Target, the SMC-Scp complex subunit ScpB from Actinomycetota: MTDDRKVIEAILLLASEPVPASAIGEVLERPRAEVTGALQELADGYTAEERGFVLREVAGGWRLYTSPDCAPWLERFVSRGGAGRLTTAALEVLAIVAYRGPLARSEIAEIRGVDSDGVVKTLLQRELLKIGPADQGPPMLFSVSEEFLERMGLRSTADLPSLSDFMPDAESVEDMEAKLSPRG

Starting design, a 63-residue minibinder: MKTYEELFELVKNGELSPEEPADEFQKLLDFLDENNADPESEEYQDKQAGAAYLLQAFALRWQ

Predicted starting complex, target first:
Amino acid sequence: MTDDRKVIEAILLLASEPVPASAIGEVLERPRAEVTGALQELADGYTAEERGFVLREVAGGWRLYTSPDCAPWLERFVSRGGAGRLTTAALEVLAIVAYRGPLARSEIAEIRGVDSDGVVKTLLQRELLKIGPADQGPPMLFSVSEEFLERMGLRSTADLPSLSDFMPDAESVEDMEAKLSPRG
Amino acid sequence: MKTYEELFELVKNGELSPEEPADEFQKLLDFLDENNADPESEEYQDKQAGAAYLLQAFALRWQ
């Protein structure tokens, strides 16, 4: 083989998870240290050439990621799907449950001032809400799902900003902008 | 930083149509989920913060 780099790139493209250098070494019949060196050279080269992707070592393996420079175009590309768009009502219920859950359907409706059963059903069907966390019987309680948290890149709802963040009284809004700017 | 501060003010003041905040959140969520962006990049972290603060702003409107 004249080009181990070509094979390494194909493996990285094929893989759906980070690939350990040792696994690549087994395929290429190369020592891990040699493979790690080749991986680092690829990563440095992709960055220096300003490619549409970058190579990172994460969790003991190597994975391609899209370049941050491409985000505006990728955002448009991803949005082409259109199916499954959340309504404002769905977002409102999702936000309420994320911050104040677990909640029963009646509690969600009380907070919103309108019947919310259809919205809750939709969010369950899309796996953005789940039933639980407790097997308490009626009334059933709803929480945001692990799938929602994973899509947000969060470990739990505790990672969300608290309700007191950026909710100053009217007098302190102007002061907050001054304090957020560095003095220099 | 500037991005999620702008989103927060728009939602808090009610200056967006009801559909614009939901559309913006959906775009951010789709980006975080489908874009295969590096989680350690500033770009991913800015979009994650934007999504989180937009969600917070919706929660605050119903307090």
């Amino acid at each position: 083989m004249t080009d181990d780099r070509k094979v390494i790139e194909a493996i990285l493209l094929l893989a759906s998870e980070p690939v350990p250098a040792s696994a690549i070494g087994e395929v290429l019949e190369r020592p891990r240290a040699e493979v790690t060196g080749a991986l680092q050279e690829l990563a440095d080269g992709y960055t220096a050439e300003e490619r549409g992707f970058v190579l990172r070592e994460v969790a003991g393996g190597w994975r391609l990621y899209t370049s941050p420079d491409c985000a505006p175009w990728l955002e448009r590309f991803v949005s082409r799907g259109g199916a499954g768009r959340l309504t404002t009502a769905a977002l409102e219920v999702l936000a309420i449950v994320a911050y104040r859950g677990p909640l029963a359907r009646s509690e969600i409706a009380e907070i919103r001032g309108v019947d919310s059963d259809g919205v809750v059903k939709t969010l369950l069907q899309r796996e953005l809400l789940k039933i639980g966390p407790a097997d308490q019987g009626p009334p059933m309680l709803f929480s945001v799902s692990e799938e929602f948290l994973e899509r947000m890149g969060l470990r739990s709802t505790a990672d969300l900003p608290s309700l007191s963040d950026f909710m100053p009284d009217a007098e302190s809004v102007e002061d907050m902008e001054a304090k957020l700017s560095p003095r220099g | 930083m500037k991005t999620y501060e702008e989103l927060f003010e728009l939602v808090k003041n009610g200056e967006l149509s009801p559909e614009e905040p939901a559309d913006e959140f959906q775009k951010l969520l789709d980006f975080l989920d489908e874009n295969n962006a590096d989680p350690e990049s500033e770009e991913y972290q800015d979009k994650q913060a934007g999504a989180a603060y937009l969600l917070q702003a919706f929660a605050l409107r119903w307090q």

The site on ScpB is largely helical. It includes a mostly nonpolar surface (L91, L94, A95, Y99, F148, M152), with R85, R151, P161 and F166 nearby, and strands carrying R56, Y65 and T66. Every structure and every effect on binding described here is computed, not measured. Each variant is compared with the template, the best design so far, which is initially the starting design. Mutated positions always belong to the binder.

Variant 1 changes E to Q at position 5 and D to P at position 23. E5 grazes target L180, and D23 forms a salt bridge with target R85. Predicted binding is essentially unchanged, so the template stays. Q5 meets target V173 and P23 gives up the bridge, which therefore seems dispensable.

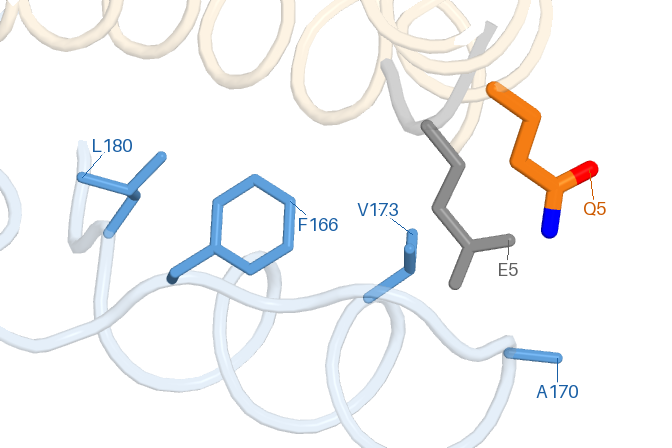
E to Q at position 5, with the old side chain gray, the new one orange, and target F166, V173 and L180 blue. Only one of the repeated predictions is pictured each time, with dashes for its possible hydrogen bonds; the description keeps to bonds found in a majority of the models.

Variant 2 changes P to T at position 18 and L to Y at position 55. The P18 backbone hydrogen-bonds to target T88, while L55, in helix 3, rests against target A95, Y99, F148 and L160. The pair is predicted to impair binding severely. No reliable complex emerges; tyrosine may be too bulky at 55, though its effect is not isolated.

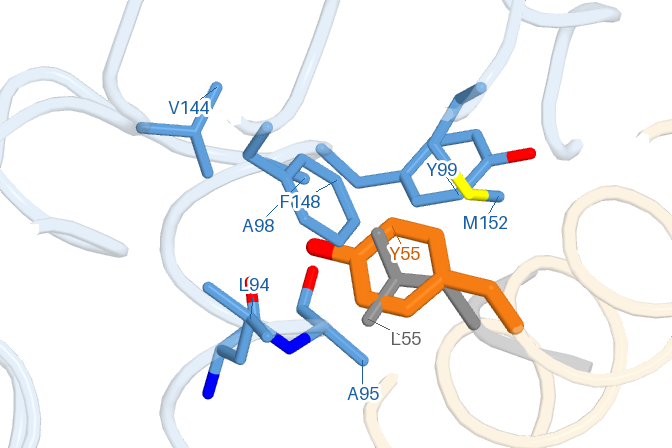
L to Y at position 55, with target A95, Y99 and F148.

Variant 3 alters helix 2: Q to F at position 26 and K to H at position 27. Q26 hydrogen-bonds to the backbone of target L86, and K27 brushes target S79. It ranks about level with the template. F26 contacts target L86, A90, L91 and L94, perhaps trading the hydrogen bond for packing of similar worth.

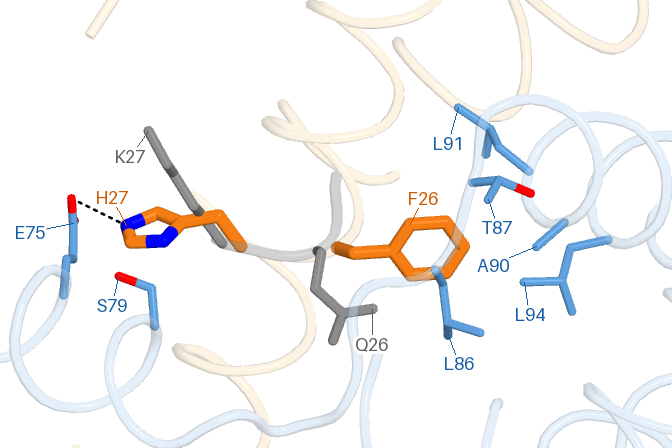
Q to F at position 26 and K to H at position 27, with target S79, L86 and L91.

Variant 4 changes P to W at position 21, which has no steady contact, and A to V at position 59, which touches target A95 and Y99. It is predicted to bind worse. Its placement is uncertain, so contacts cannot explain the loss.

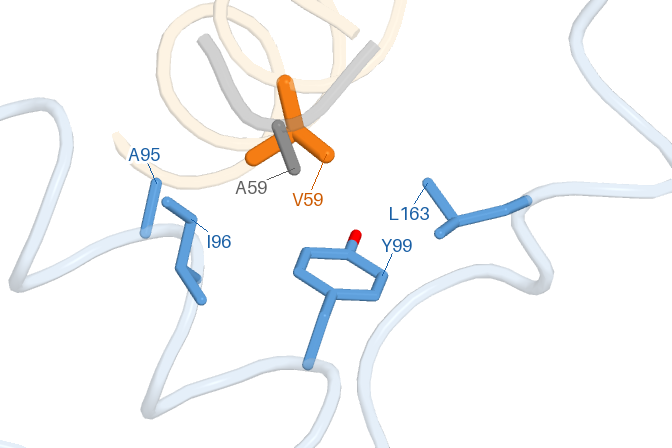
A to V at position 59, with target A95, I96 and Y99.

Variant 5 changes K to M at position 12 and Y to V at position 53. K12 has no regular partner; Y53 lies against target P161 and F166. The model sees little difference. V53 touches target M176 instead, suggesting that the aromatic ring is not essential.

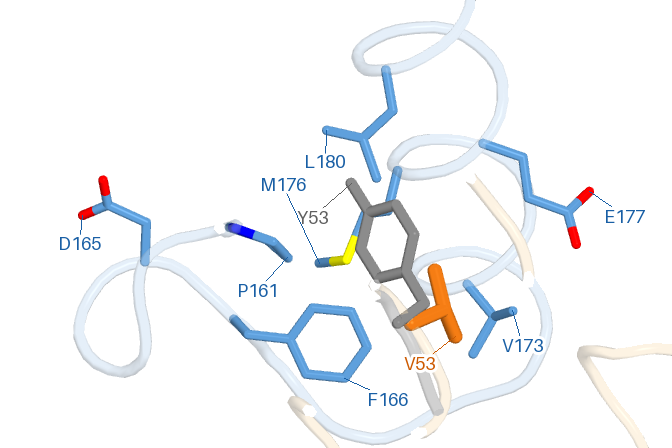
Y to V at position 53, with target P161, F166 and M176.

Variant 6 combines E to I at position 20, L to I at position 55 and Q to A at position 56. E20 makes no stable contact, L55 occupies the nonpolar surface, and Q56 touches target Y99 and P161 and hydrogen-bonds to the S162 backbone. The ranking hardly moves. I55 meets target L94, A95 and Y99, while A56 loses the bond, so opposing effects could be cancelling.

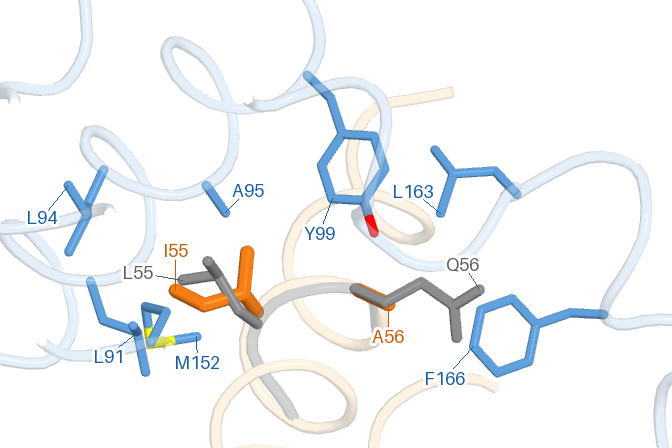
L to I at position 55 and Q to A at position 56, with target L94, Y99 and F166.

Variant 7 changes A to G at position 22, L to D at position 29 and D to A at position 38. A22 touches target T88, L29 target R151 and M152, and D38 target Y65 and R56, the latter through a salt bridge. This set is expected to hurt badly. No dependable pose results. Glycine may loosen helix 2, aspartate may suit target M152 poorly, and alanine cannot keep the bridge.

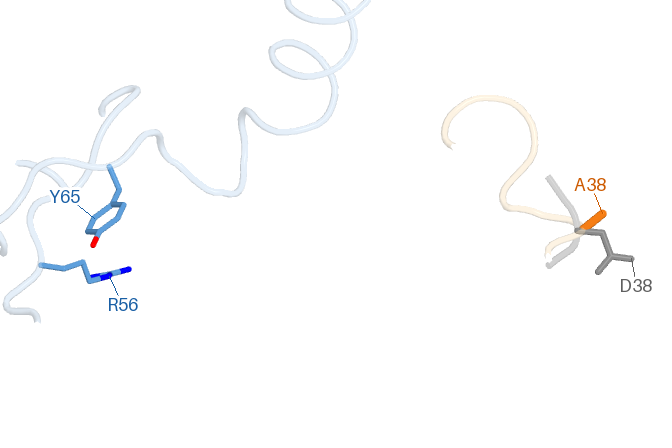
D to A at position 38, with target R56 and Y65.

Variant 8 changes E to R at position 19 and L to H at position 29. E19 skims target R85 and T88; L29 leans on target R151 and M152. By the model, it is less likely to bind. The pose is unresolved, but R19 might repel target R85, or histidine might be too polar a replacement for leucine.

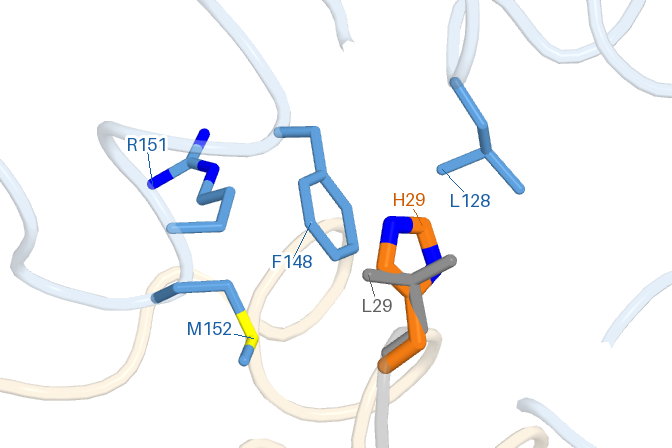
L to H at position 29, with target L128, R151 and M152.

Variant 9 changes A to R at position 22, next to target T88, and E to D at position 43, next to target P68 and A71. It is predicted to bind about as well as the template. R22 hydrogen-bonds to target T88, a gain possibly offset by like charges: R22 nears target R85, and D43 nears target E75.

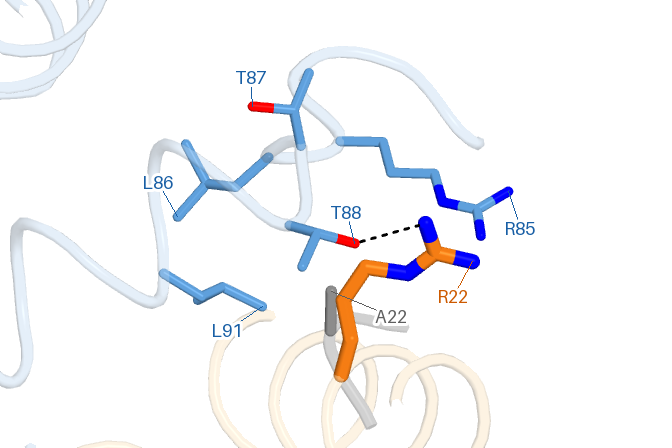
A to R at position 22, with target R85, T88 and L91.

Variant 10 changes N to L at position 35, A to Y at position 59 and W to Y at position 62. N35 contacts target T66 and L74, A59 target A95 and Y99, and W62 target E92, I96, I111 and R112. The net predicted effect is neutral. L35 packs more widely and Y59 hydrogen-bonds to target R100, but Y62 retains only target E92, which may cancel those gains.

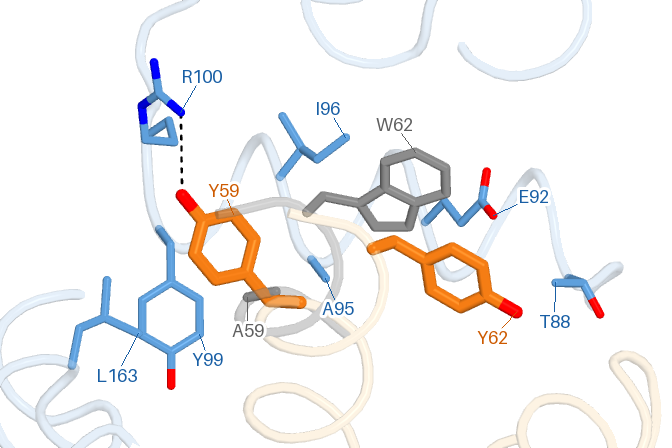
W to Y at position 62 and A to Y at position 59, with target E92, I96 and R100.

Variant 11 changes Q to N at position 26, A to R at position 52 and F to M at position 58. Q26 bonds to the backbone of target L86, A52 touches target P161, and F58 covers target L91 and E92. The set is predicted to improve binding and becomes the template. N26 and M58 keep those partners, while R52 packs along target M152 and L154 and hydrogen-bonds to the M152 backbone. Arginine's reach is a plausible cause, though no mutation is tested alone.

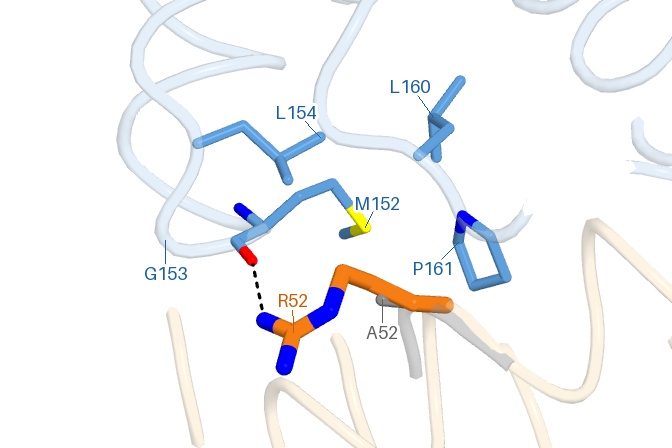
A to R at position 52, with target M152, L154 and P161.

Variant 12 alters a loop: D to L at position 38, P to L at position 39 and E to R at position 40. In this template both acids form salt bridges with target R56, and D38 and P39 touch target Y65. It ranks far worse. L38 and R40 have no steady contacts, and L39 shifts to target V58. Lost charge pairing with target R56 is a likely contributor.

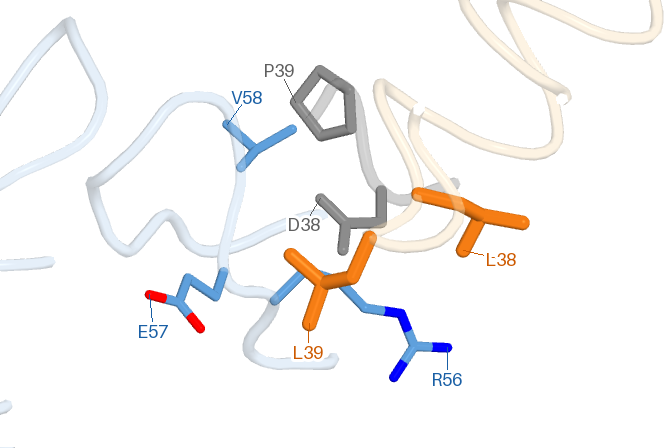
D to L at position 38 and P to L at position 39, with the old binder overlaid on the new pose beside target R56, E57 and V58.

Variant 13 changes Y to L at position 53 and L to I at position 55. Y53 now touches target M176, and L55 target L94, A95 and F148. It is predicted to bind better, and both mutations carry forward. L53 makes no lasting contact, while I55 adds target Y99. Isoleucine's branching may fit better, but it comes with no net gain in variant 6, so position 53 or the surrounding sequence may matter too.

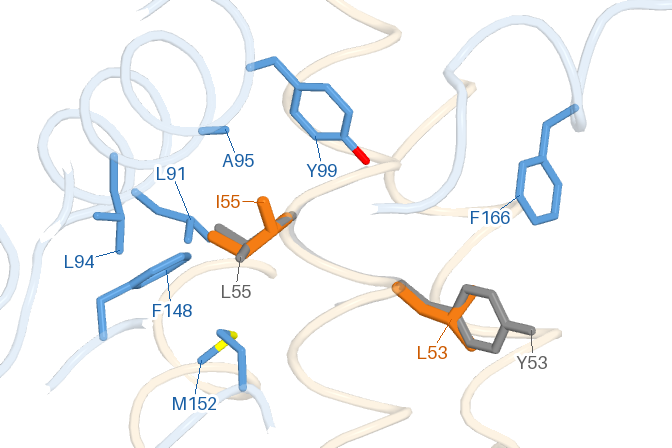
L to I at position 55 and Y to L at position 53, with target L94, Y99 and F148.

Variant 14 changes E to Y at position 43, which touches target A71, and L to Y at position 53, which lacks a steady partner. The pair is expected to hurt. Y43 adds target P72 and a hydrogen bond to target E75, while Y53 stays unengaged, so the contacts do not account for the decline.

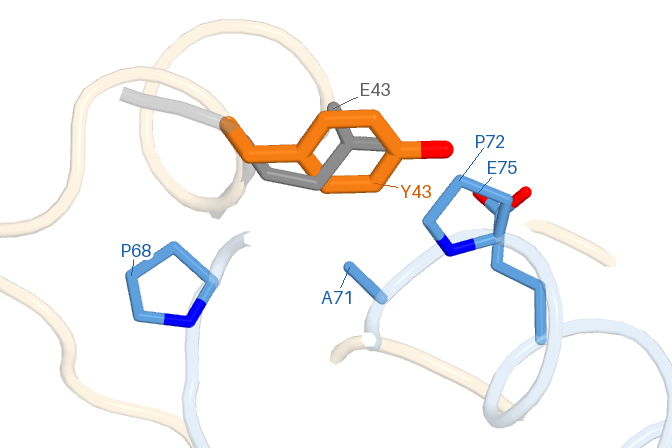
E to Y at position 43, with target A71, P72 and E75.

Variant 15 changes E to V at position 34, which just reaches target V78, and E to L at position 43, beside target A71. Predicted binding holds steady, and the template is kept. V34 and L43 lie against those same partners, suggesting that neither charge is needed.

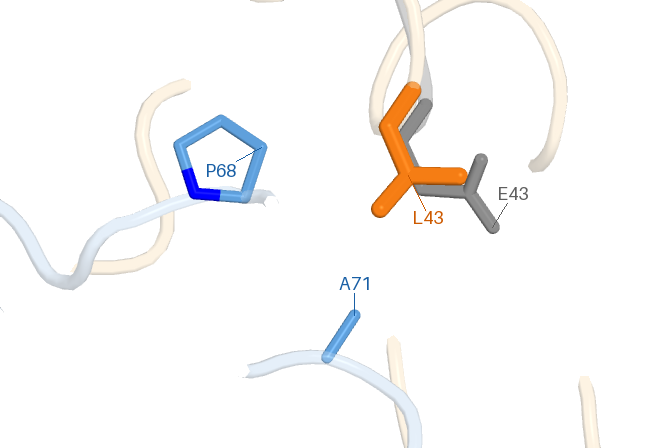
E to L at position 43, with target P68 and A71.

Variant 16 changes Q to L at position 56 and W to F at position 62. Q56 contacts target Y99, P161, F166 and the S162 backbone; W62 contacts target E92, I96 and R112, with a backbone hydrogen bond to target R100. It ranks better and becomes the template. L56 keeps target P161 and F166 without the hydrogen bond, and F62 adds target I111. Either may match its largely nonpolar surroundings more closely.

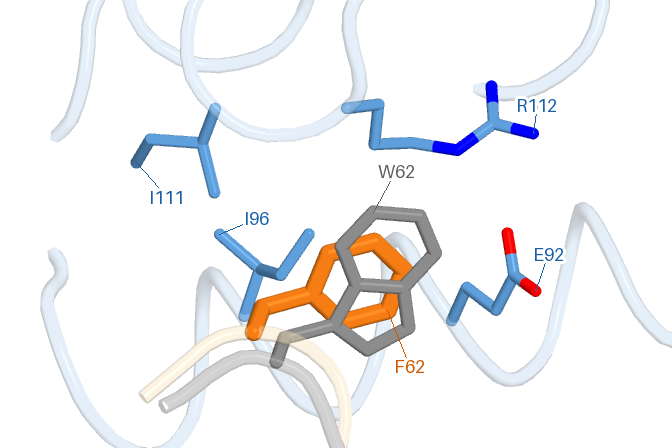
W to F at position 62, with target E92, I96, I111 and R112.

Variant 17 changes M to V at position 1 and L to F at position 29. M1 touches target E75, and L29 now only skirts target L86, R126, L128 and R151. The pair is predicted to impair binding. V1 keeps its partner and F29 presses on target L128 and R151. Binder F25 loses target L94, hinting that the added ring disturbs nearby packing.

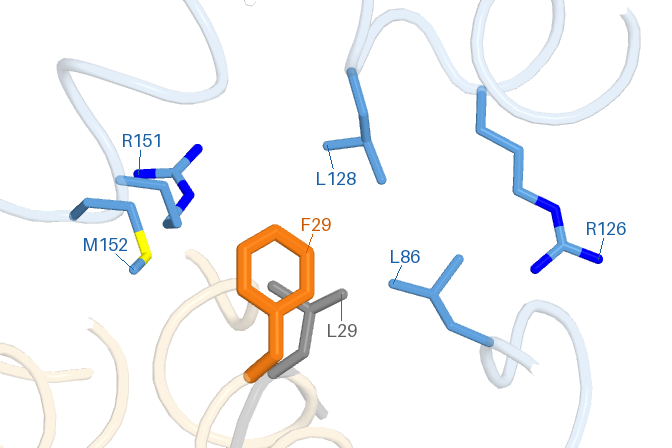
L to F at position 29, with target L128, R151 and M152.

Variant 18 changes Y to F at position 4, A to H at position 22 and Q to I at position 48. Y4 touches target P182, A22 touches target T88, and Q48 rests on target M152 while hydrogen-bonding to the backbone of target E150 and R151. By the model, it is far less likely to bind. F4 and H22 gain contacts, but I48 cannot make those bonds, and binder E5 nears the like charge of target E177. The lost bonds are a plausible, unisolated cause.

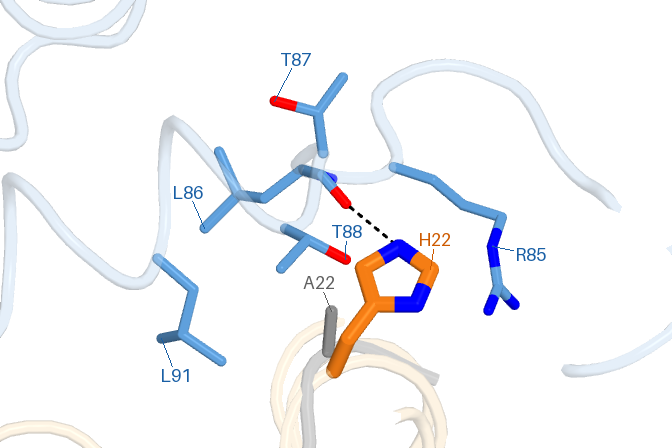
A to H at position 22, with target L86, T87 and T88.

The best design is variant 16, which also carries the mutations of variants 11 and 13 and ranks far better than the start: MKTYEELFELVKNGELSPEEPADEFNKLLDFLDENNADPESEEYQDKQAGARLLILAMALRFQ

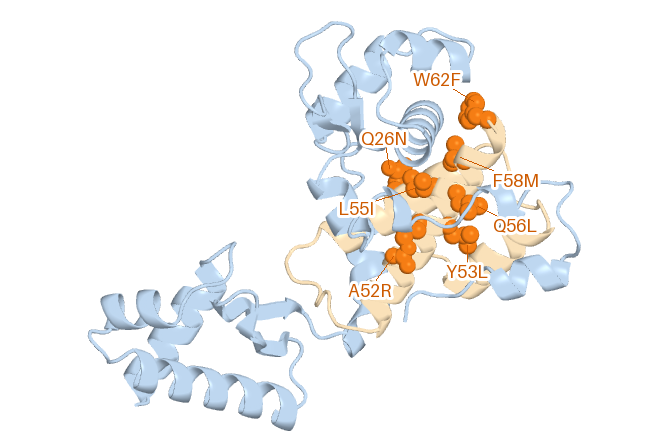
The final complex, with the target pale blue, the binder pale orange, and side chains that differ from the start as orange spheres.

The predictions favor a binder whose helix 3 lays nonpolar side chains along ScpB: I55 on target L94, A95, Y99 and F148; L56 and L60 on target F166; M58 on target L91; A59 on target Y99; and F62 on target I96 and I111. They also favor long hydrogen-bond donors, Q48 and R52, that reach the target backbone from E150 to M152. In helix 2, F25 supplies aromatic packing, N26 bonds to the backbone of target L86, and D33 pairs with target R151. The following loop fares best with acidic D38 facing target R56 and P39 against target Y65.

Because the mutations come in groups, these preferences remain inferences. The predictions disfavor sets that strip that loop's acids, remove the donor at 48, put tyrosine at 55, or replace L29 with a charged, polar or aromatic residue. Extra contacts alone, as at positions 26 and 43, do not ensure better predicted binding.